The target is a bacterial N-acetylmuramoyl-L-alanine amidase.

Target sequence: MAAYARRHYGLTTYRLQSPQVIVEHYTVTSTARAAWNTFAPDVADPELHELPGTCAHFLIDRDGTIFSLVSLRIMCRHTVGLNYTALGIEHVGFSDAQVMSNARQLRSSLQLTNWLRCRHRISLKDVIGHNESRSSPHHHELVPSLRNQTHADMQHATMRRYRAMLTRHAGC

Starting minibinder sequence: MKYSSKEIELKDGRKVIVAFLYDNGKPTFFIIGLPEEIEDKEDIFIIDGLPFIAKAVDSEEEAKEAIEEAKEKLEELDKKK

Predicted complex (target, then binder):
């Protein structure tokens, strides 16, 4: 992780000291176990061929169960350009719609996200989907070929709805 | 938001910390993990280690059910080889 932080962000540490962003993802798997098996091996990711492998801080199963996967004190590879300052939350599923229509999963997602953003003083505008990564003011990537990299999980239209739901949750 | 926590026992005899978040006197969220996984009991947001489990709930009945399920899932995660 330290070599990755130097290469992509110019940092000498892999510590996540003061996260500024929360990124919402879905796993493209049908089960939490399948997603866990994707994150557990430290092998080159199949898309970018980089080490360490991909990961997230949290994984939310379809029944609303939240698993903590990675310490909040360290970086996790989930979003090019933001890993140095972002917490990653994965949702078991294949689409924005599956996450947004699953009441138990969504309820846990909103509670976890509100808890984390209040704890770290992260504003609602910095709760984003992976697809919104390049438009974040915190986006920083030293590797030129990766500066335009993004993913479909989760889209701007979905995240507008998601952020509106967070506004309606109990405050900090 | 208010926190409260207590120690409970798994079927295999291990002790775990269960922490609750309340809104207007009603539990809305819980976290369960091993004592060594929770570094600061006054600020349970600083959790370092694996595994811990959390879940949103809407009632005391749902919370009781979810806690029993979480205990089982914690035991299953420890079987990772």
């Amino acid at each position: 992780m330290a070599a990755y932080a130097r290469r992509h962000y110019g940092l000498t540490t892999y510590r996540l000291q003061s996260p500024q962003v929360i990124v919402e993802h879905y796993t493209v798997t049908s089960t939490a176990r399948a997603a866990w098996n994707t994150f557990a091996p430290d092998v080159a990711d199949p898309e970018l061929h980089e080490l360490p492998g991909t990961c997230a801080h949290f994984l939310i199963d379809r029944d609303g169960t939240i698993f903590s996967l990675v310490s909040l004190r360290i970086m996790c590879r989930h979003t090019v350009g933001l890993n140095y300052t972002a917490l990653g939350i994965e949702h078991v599923g294949f689409s924005d719609a599956q996450v947004m229509s699953n009441a138990r999963q969504l309820r846990s997602s909103l509670q976890l996200t509100n808890w984390l953003r209040c704890r770290h003083r992260i504003s609602l505008k910095d709760v984003i989907g992976h697809n919104e990564s390049r438009s974040s003011p915190h986006h920083h990537e030293l590797v030129p070929s990766l500066r335009n990299q993004t993913h479909a999980d989760m889209q701007h239209a979905t995240m507008r709805r998601y952020r509106a739901m967070l506004t309606r949750h109990a405050g900090c | 938001m208010k926190y409260s926590s207590k120690e409970i026992e798994l079927k295999d005899g291990r002790k775990v910390i269960v922490a609750f978040l309340y809104d207007n006197g009603k539990p809305t969220f819980f976290i369960i993990g091993l004592p060594e996984e929770i570094e600061d009991k006054e600020d349970i947001f600083i959790i370092d280690g694996l595994p811990f489990i959390a879940k949103a709930v809407d009632s005391e009945e749902e919370a009781k059910e979810a806690i029993e399920e979480a205990k089982e899932k914690l035991e299953e995660l420890d079987k990772k080889k």

All structures and binding effects described here are computed, not measured.

Problem: What happens when the binder takes Ile38 to Val, Phe52 to Tyr, Lys55 to Val and Lys73 to Tyr? Ile38 has no steady contact, while loop residue Phe52 touches target Phe58 and Ser68. Strand residue Lys55 hydrogen-bonds to the target's Asp63 backbone, and helix residue Lys73 forms a salt bridge with that aspartate.

Solution: The predicted loss is large, with no reliable placement on the target. Removing both lysines near Asp63 may contribute, but no substitution is isolated.

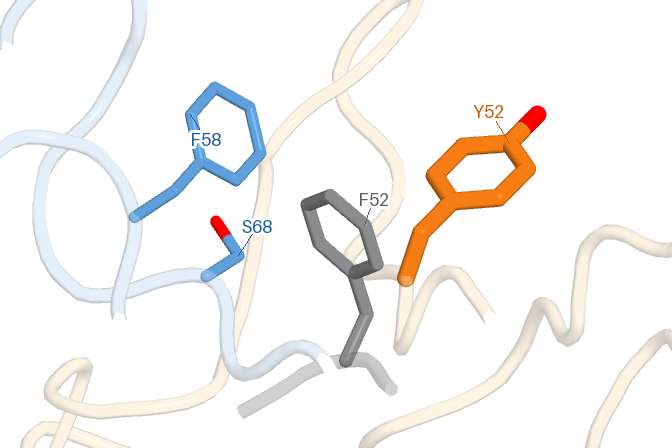
Phe52 to Tyr, overlaid on the earlier pose by target Phe58 and Ser68, with the old side chain gray, the new orange and target residues blue. The close-ups each come from a single predicted structure, whose polar contacts are dashed; the description keeps to bonds found in a majority of the models.

Problem: How does the starting binder fare with Thr28 to Ser, Phe52 to Tyr, Lys55 to Glu and Lys73 to Arg? Strand residue Thr28 only grazes target Gln111.

Solution: It is far less likely to bind, by the model, and its pose is uncertain. Arg73 preserves a positive charge, but Glu55 might be repelled by target Asp63.

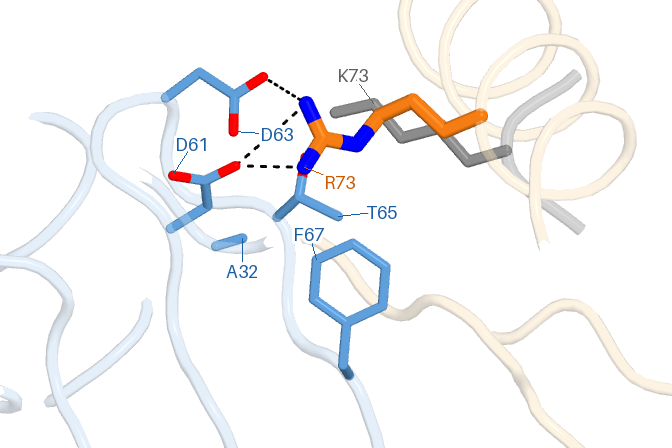
Lys73 to Arg near target Asp63, Thr65 and Phe67.

Problem: What about pairing Phe52 to Tyr with Gly49 to His, in a loop that brushes target Ser68?

Solution: Predicted binding is about unchanged, and the starting design stays. His49 finds no steady partner. Tyr52 keeps the backbone hydrogen bond to target Ser68 but loses the packing on Phe58. Tyrosine seems tolerable here, so it probably does not explain the earlier losses alone.

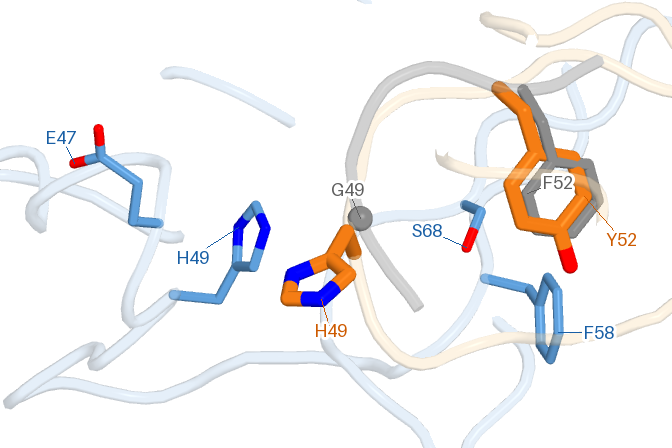
Phe52 to Tyr and Gly49 to His, with target Glu47, His49, Phe58 and Ser68.

Problem: Binder Thr28 and loop residue Val57 lightly touch target Gln111 and Arg107, respectively. What follows from Thr28 to Leu and Val57 to Trp?

Solution: The pair is expected to hurt, and no dependable complex emerges. The extra bulk may crowd the target's helix, though such faint original contacts explain little.

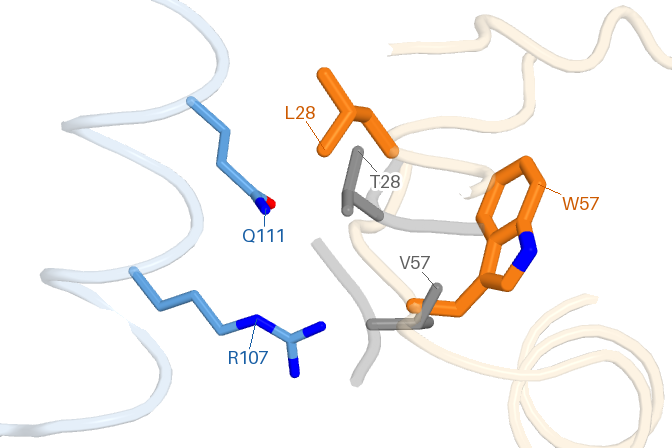
Thr28 to Leu and Val57 to Trp beside target Arg107 and Gln111.

Problem: What do Phe52 to Tyr, Ile53 to Leu, Ala56 to Ser and Asp58 to Ser do to the binder? On its fourth strand, Ile53 rests on target Phe67, and Ala56 nestles against target Arg107, Ser108 and Gln111. Loop residue Asp58 forms a salt bridge with that arginine.

Solution: The design is predicted to bind much more weakly, without a trustworthy pose. Losing the bridge and making a snug position polar are both plausible causes.

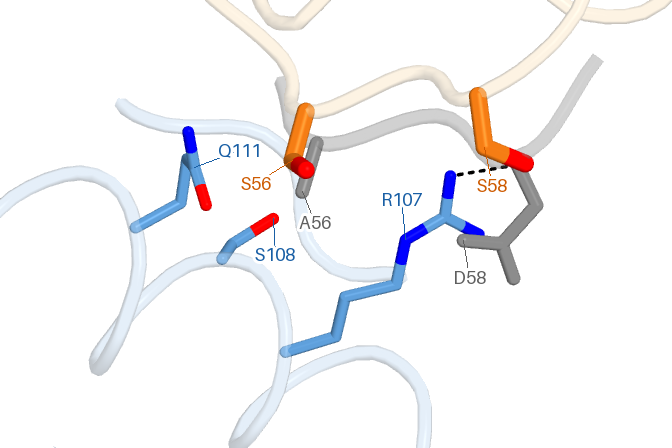
Ala56 to Ser and Asp58 to Ser by target Arg107, Ser108 and Gln111.

Problem: Binder Asp58 pairs with target Arg107, and helix residue Leu77 leans on target Phe67. What is the effect of Asp58 to Pro with Leu77 to Phe?

Solution: A predicted loss results, leaving the placement unresolved. Proline removes the charge and constrains the backbone, while phenylalanine needs more room; either could be responsible.

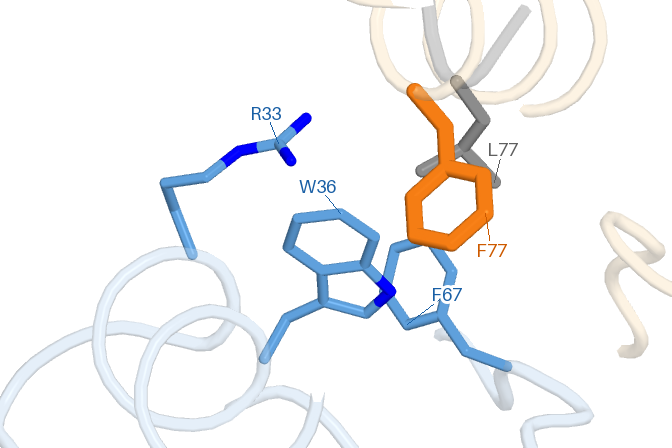
Leu77 to Phe near target Arg33, Trp36 and Phe67.

Problem: Binder helix residue Ala70 makes no lasting target contact. How does Ala70 to Ile perform alongside Phe52 to Tyr, Lys55 to Val and Lys73 to Tyr?

Solution: The combination is expected to hurt badly, and the model cannot settle on a complex. Again both lysines near target Asp63 are replaced, which points to that pair without separating them.

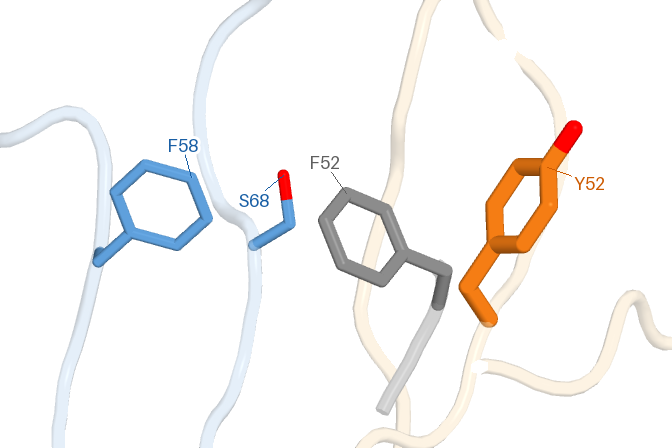
Phe52 to Tyr with target Phe58 and Ser68.

Problem: Near the end of the binder's helix, Lys80 lies against target Trp36. What does Lys80 to Met do?

Solution: It is expected to help, and this becomes the best design so far. Met80 holds no steady contact here. Binder Phe52 gains a backbone hydrogen bond to target Ser68, while binder Leu21 leaves target Trp115. Removing a positive charge near target Arg33 may help, but the contacts give no clear reason.

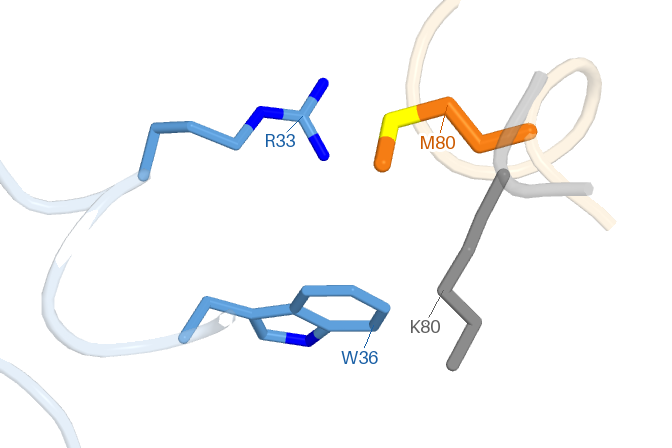
Lys80 to Met beside target Arg33 and Trp36.

Problem: Binder loop residue Asp43 originally formed a salt bridge with target Arg119, but has no steady contact in the Met80 design. What happens with Asp43 to Trp?

Solution: This single substitution brings a large predicted loss and no credible pose. A bulky ring may distort the loop, or the negative charge may matter near the arginine even without steady pairing.

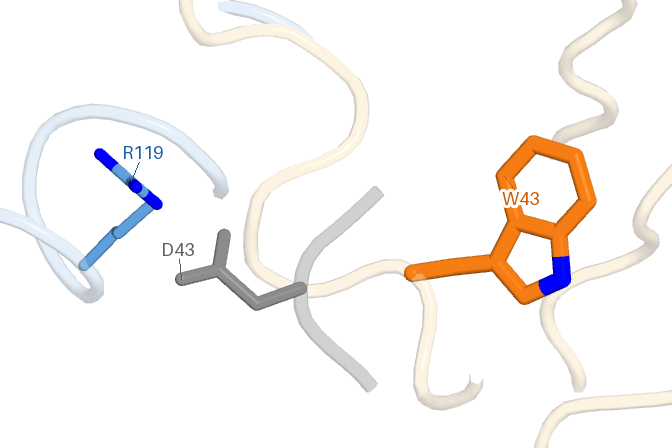
Asp43 to Trp near target Arg119.

Problem: Neither binder Phe20, on a strand, nor Ile46, in a loop, consistently touches the target. How does the Met80 design respond to Phe20 to Glu and Ile46 to Lys?

Solution: It is predicted to bind more tightly, and both substitutions are carried forward. Glu20 stays off the interface, Lys46 grazes target Arg119, and binder Ile44 regains packing on target Trp115. Replacing greasy side chains with charged ones may favor this arrangement, although the cause is unclear.

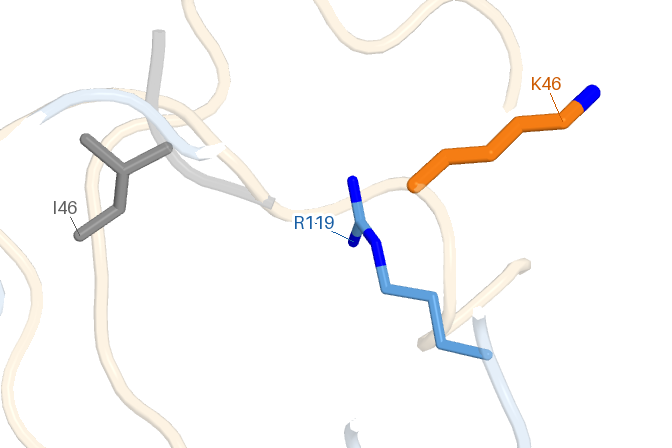
Ile46 to Lys by target Arg119, with the old binder overlaid on the new pose.

Problem: What comes of adding Pro35 to Lys, Ile44 to Glu, Leu50 to Gly and Ile53 to Leu? Among the binder's loop residues, Pro35 has no steady partner, Ile44 touches target Trp115, and Leu50 touches target Ser68, Val70 and Ser71. Ile53 meets target Phe67.

Solution: The result is a predicted gain, and all four join the best design so far. Lys35, Glu44 and Gly50 make no steady contacts. Leu53 still covers target Phe67, and Ala56 gains a backbone hydrogen bond to target Arg107. The lost loop packing appears dispensable, perhaps because the strand now seats better.

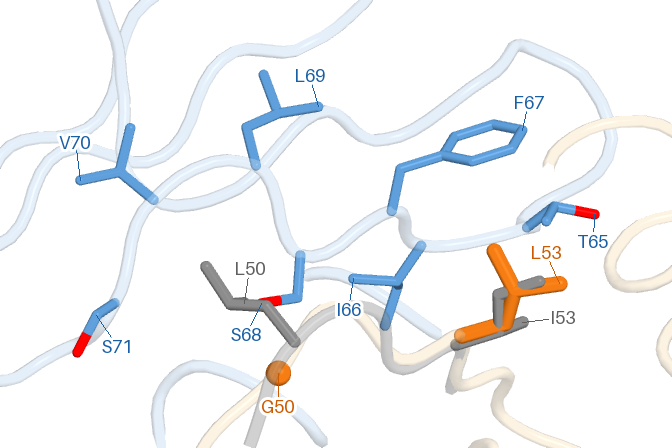
Ile53 to Leu and Leu50 to Gly along target Thr65 to Ser71.

Problem: Binder Leu53 covers target Phe67, and Ala56 fits against target Arg107, Ser108 and Gln111. What do Leu53 to Glu and Ala56 to Leu bring?

Solution: Binding is predicted to be far weaker, with the pose in doubt. Glutamate is a poor partner for an aromatic face, and leucine may overfill the alanine's space.

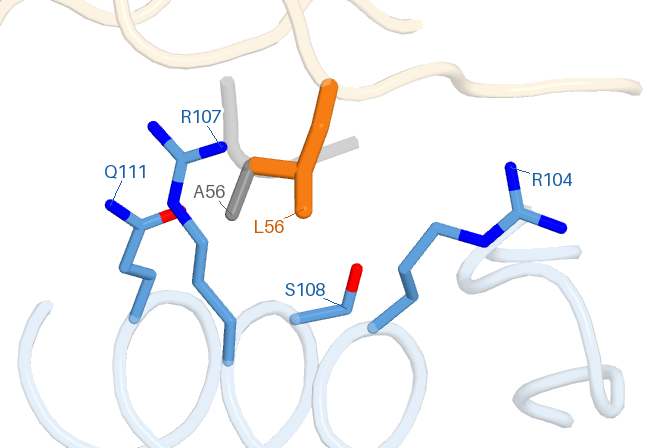
Ala56 to Leu among target Arg104, Arg107, Ser108 and Gln111.

Problem: Binder Lys55 hydrogen-bonds to the target's Asp63 backbone and lies along Gly64 and Thr65, while binder Lys73 bonds to Asp63 and Thr65. What about Lys55 to Arg with Lys73 to Ser?

Solution: The design is much less likely to bind, by the model, and has no convincing placement. Arginine keeps the charge at 55, so lysine's shape may matter, though Ser73 could also be the cause.

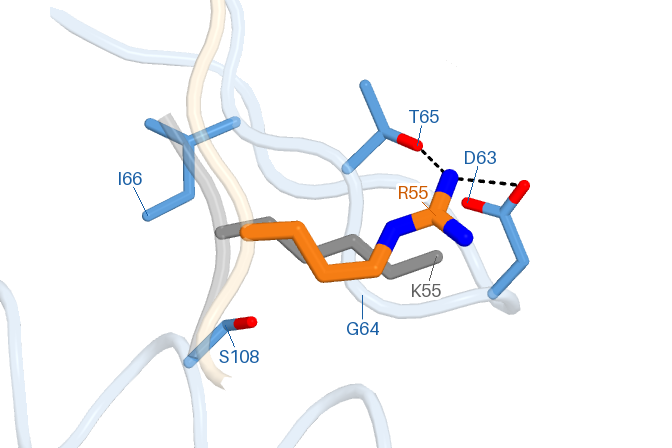
Lys55 to Arg by target Asp63, Gly64, Thr65, Ile66 and Ser108.

Problem: Phe29, on the binder's third strand, packs against target Ile66, Gln111, Leu112 and Trp115. What is the effect of Phe29 to Tyr?

Solution: One added hydroxyl gives a large predicted loss and an unreliable pose. This mostly nonpolar pocket probably lacks room or a hydrogen-bond partner for it.

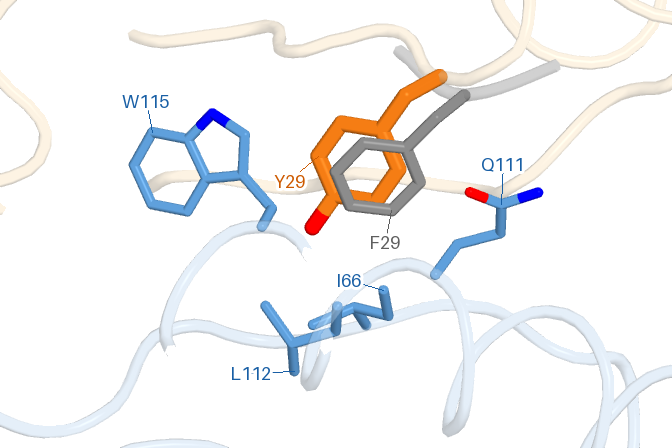
Phe29 to Tyr with target Ile66, Gln111, Leu112 and Trp115.

Problem: Binder strand residue Ala19 has no steady contact, whereas Lys73 bonds to target Asp63 and Thr65. What follows from Ala19 to Lys with Lys73 to His?

Solution: The pair is expected to help, and both are kept. Lys19 makes no steady contact, His73 packs on target Phe67, and binder Glu39 regains a salt bridge with target Arg73. Ring packing may compensate for the lost bonds, though Lys19 could act indirectly. Lys73 is therefore replaceable, which shifts suspicion for earlier losses toward the changes at 55.

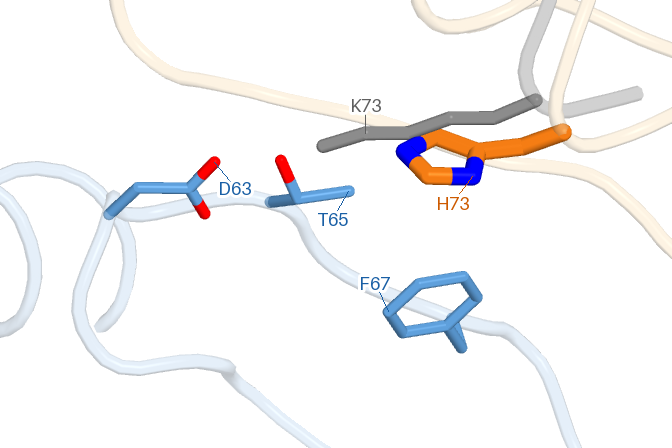
Lys73 to His beside target Asp63, Thr65 and Phe67.

This design is the best overall, with a confidently modelled interface, and is far more likely to bind than the start, by the model.

Final sequence: MKYSSKEIELKDGRKVIVKELYDNGKPTFFIIGLKEEIEDKEDEFKIDGGPFLAKAVDSEEEAKEAIEEAKEHLEELDKMK

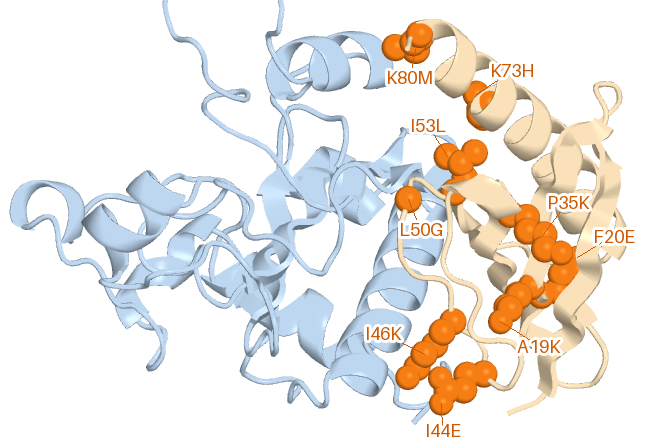
The final complex, target pale blue and binder pale orange, with side chains that differ from the start as orange spheres.

The predictions favor a binder whose backbone at 52 and 54 pairs with the target strand at Ser68 and Ile66. They favor phenylalanine at binder position 29, with Ile31, Phe45 and Phe52 also covering target Trp115. Target Phe67 suits leucine or isoleucine at binder position 53 and accepts histidine at 73, while methionine at 80 rests on target Trp36 in the final model.

Lysine at binder position 55 and a small alanine at 56 look worth keeping, although neither was changed alone. Acidic binder residues complement the target's arginines: Asp58 and Glu62 meet Arg107, Glu39 meets Arg73, and Asp48 meets both Arg73 and Arg119. The clearest things to avoid are tyrosine at binder position 29 and tryptophan at 43. Combined substitutions also caution against charge at 53, bulk at 56 or 57, and losing the acid at 58.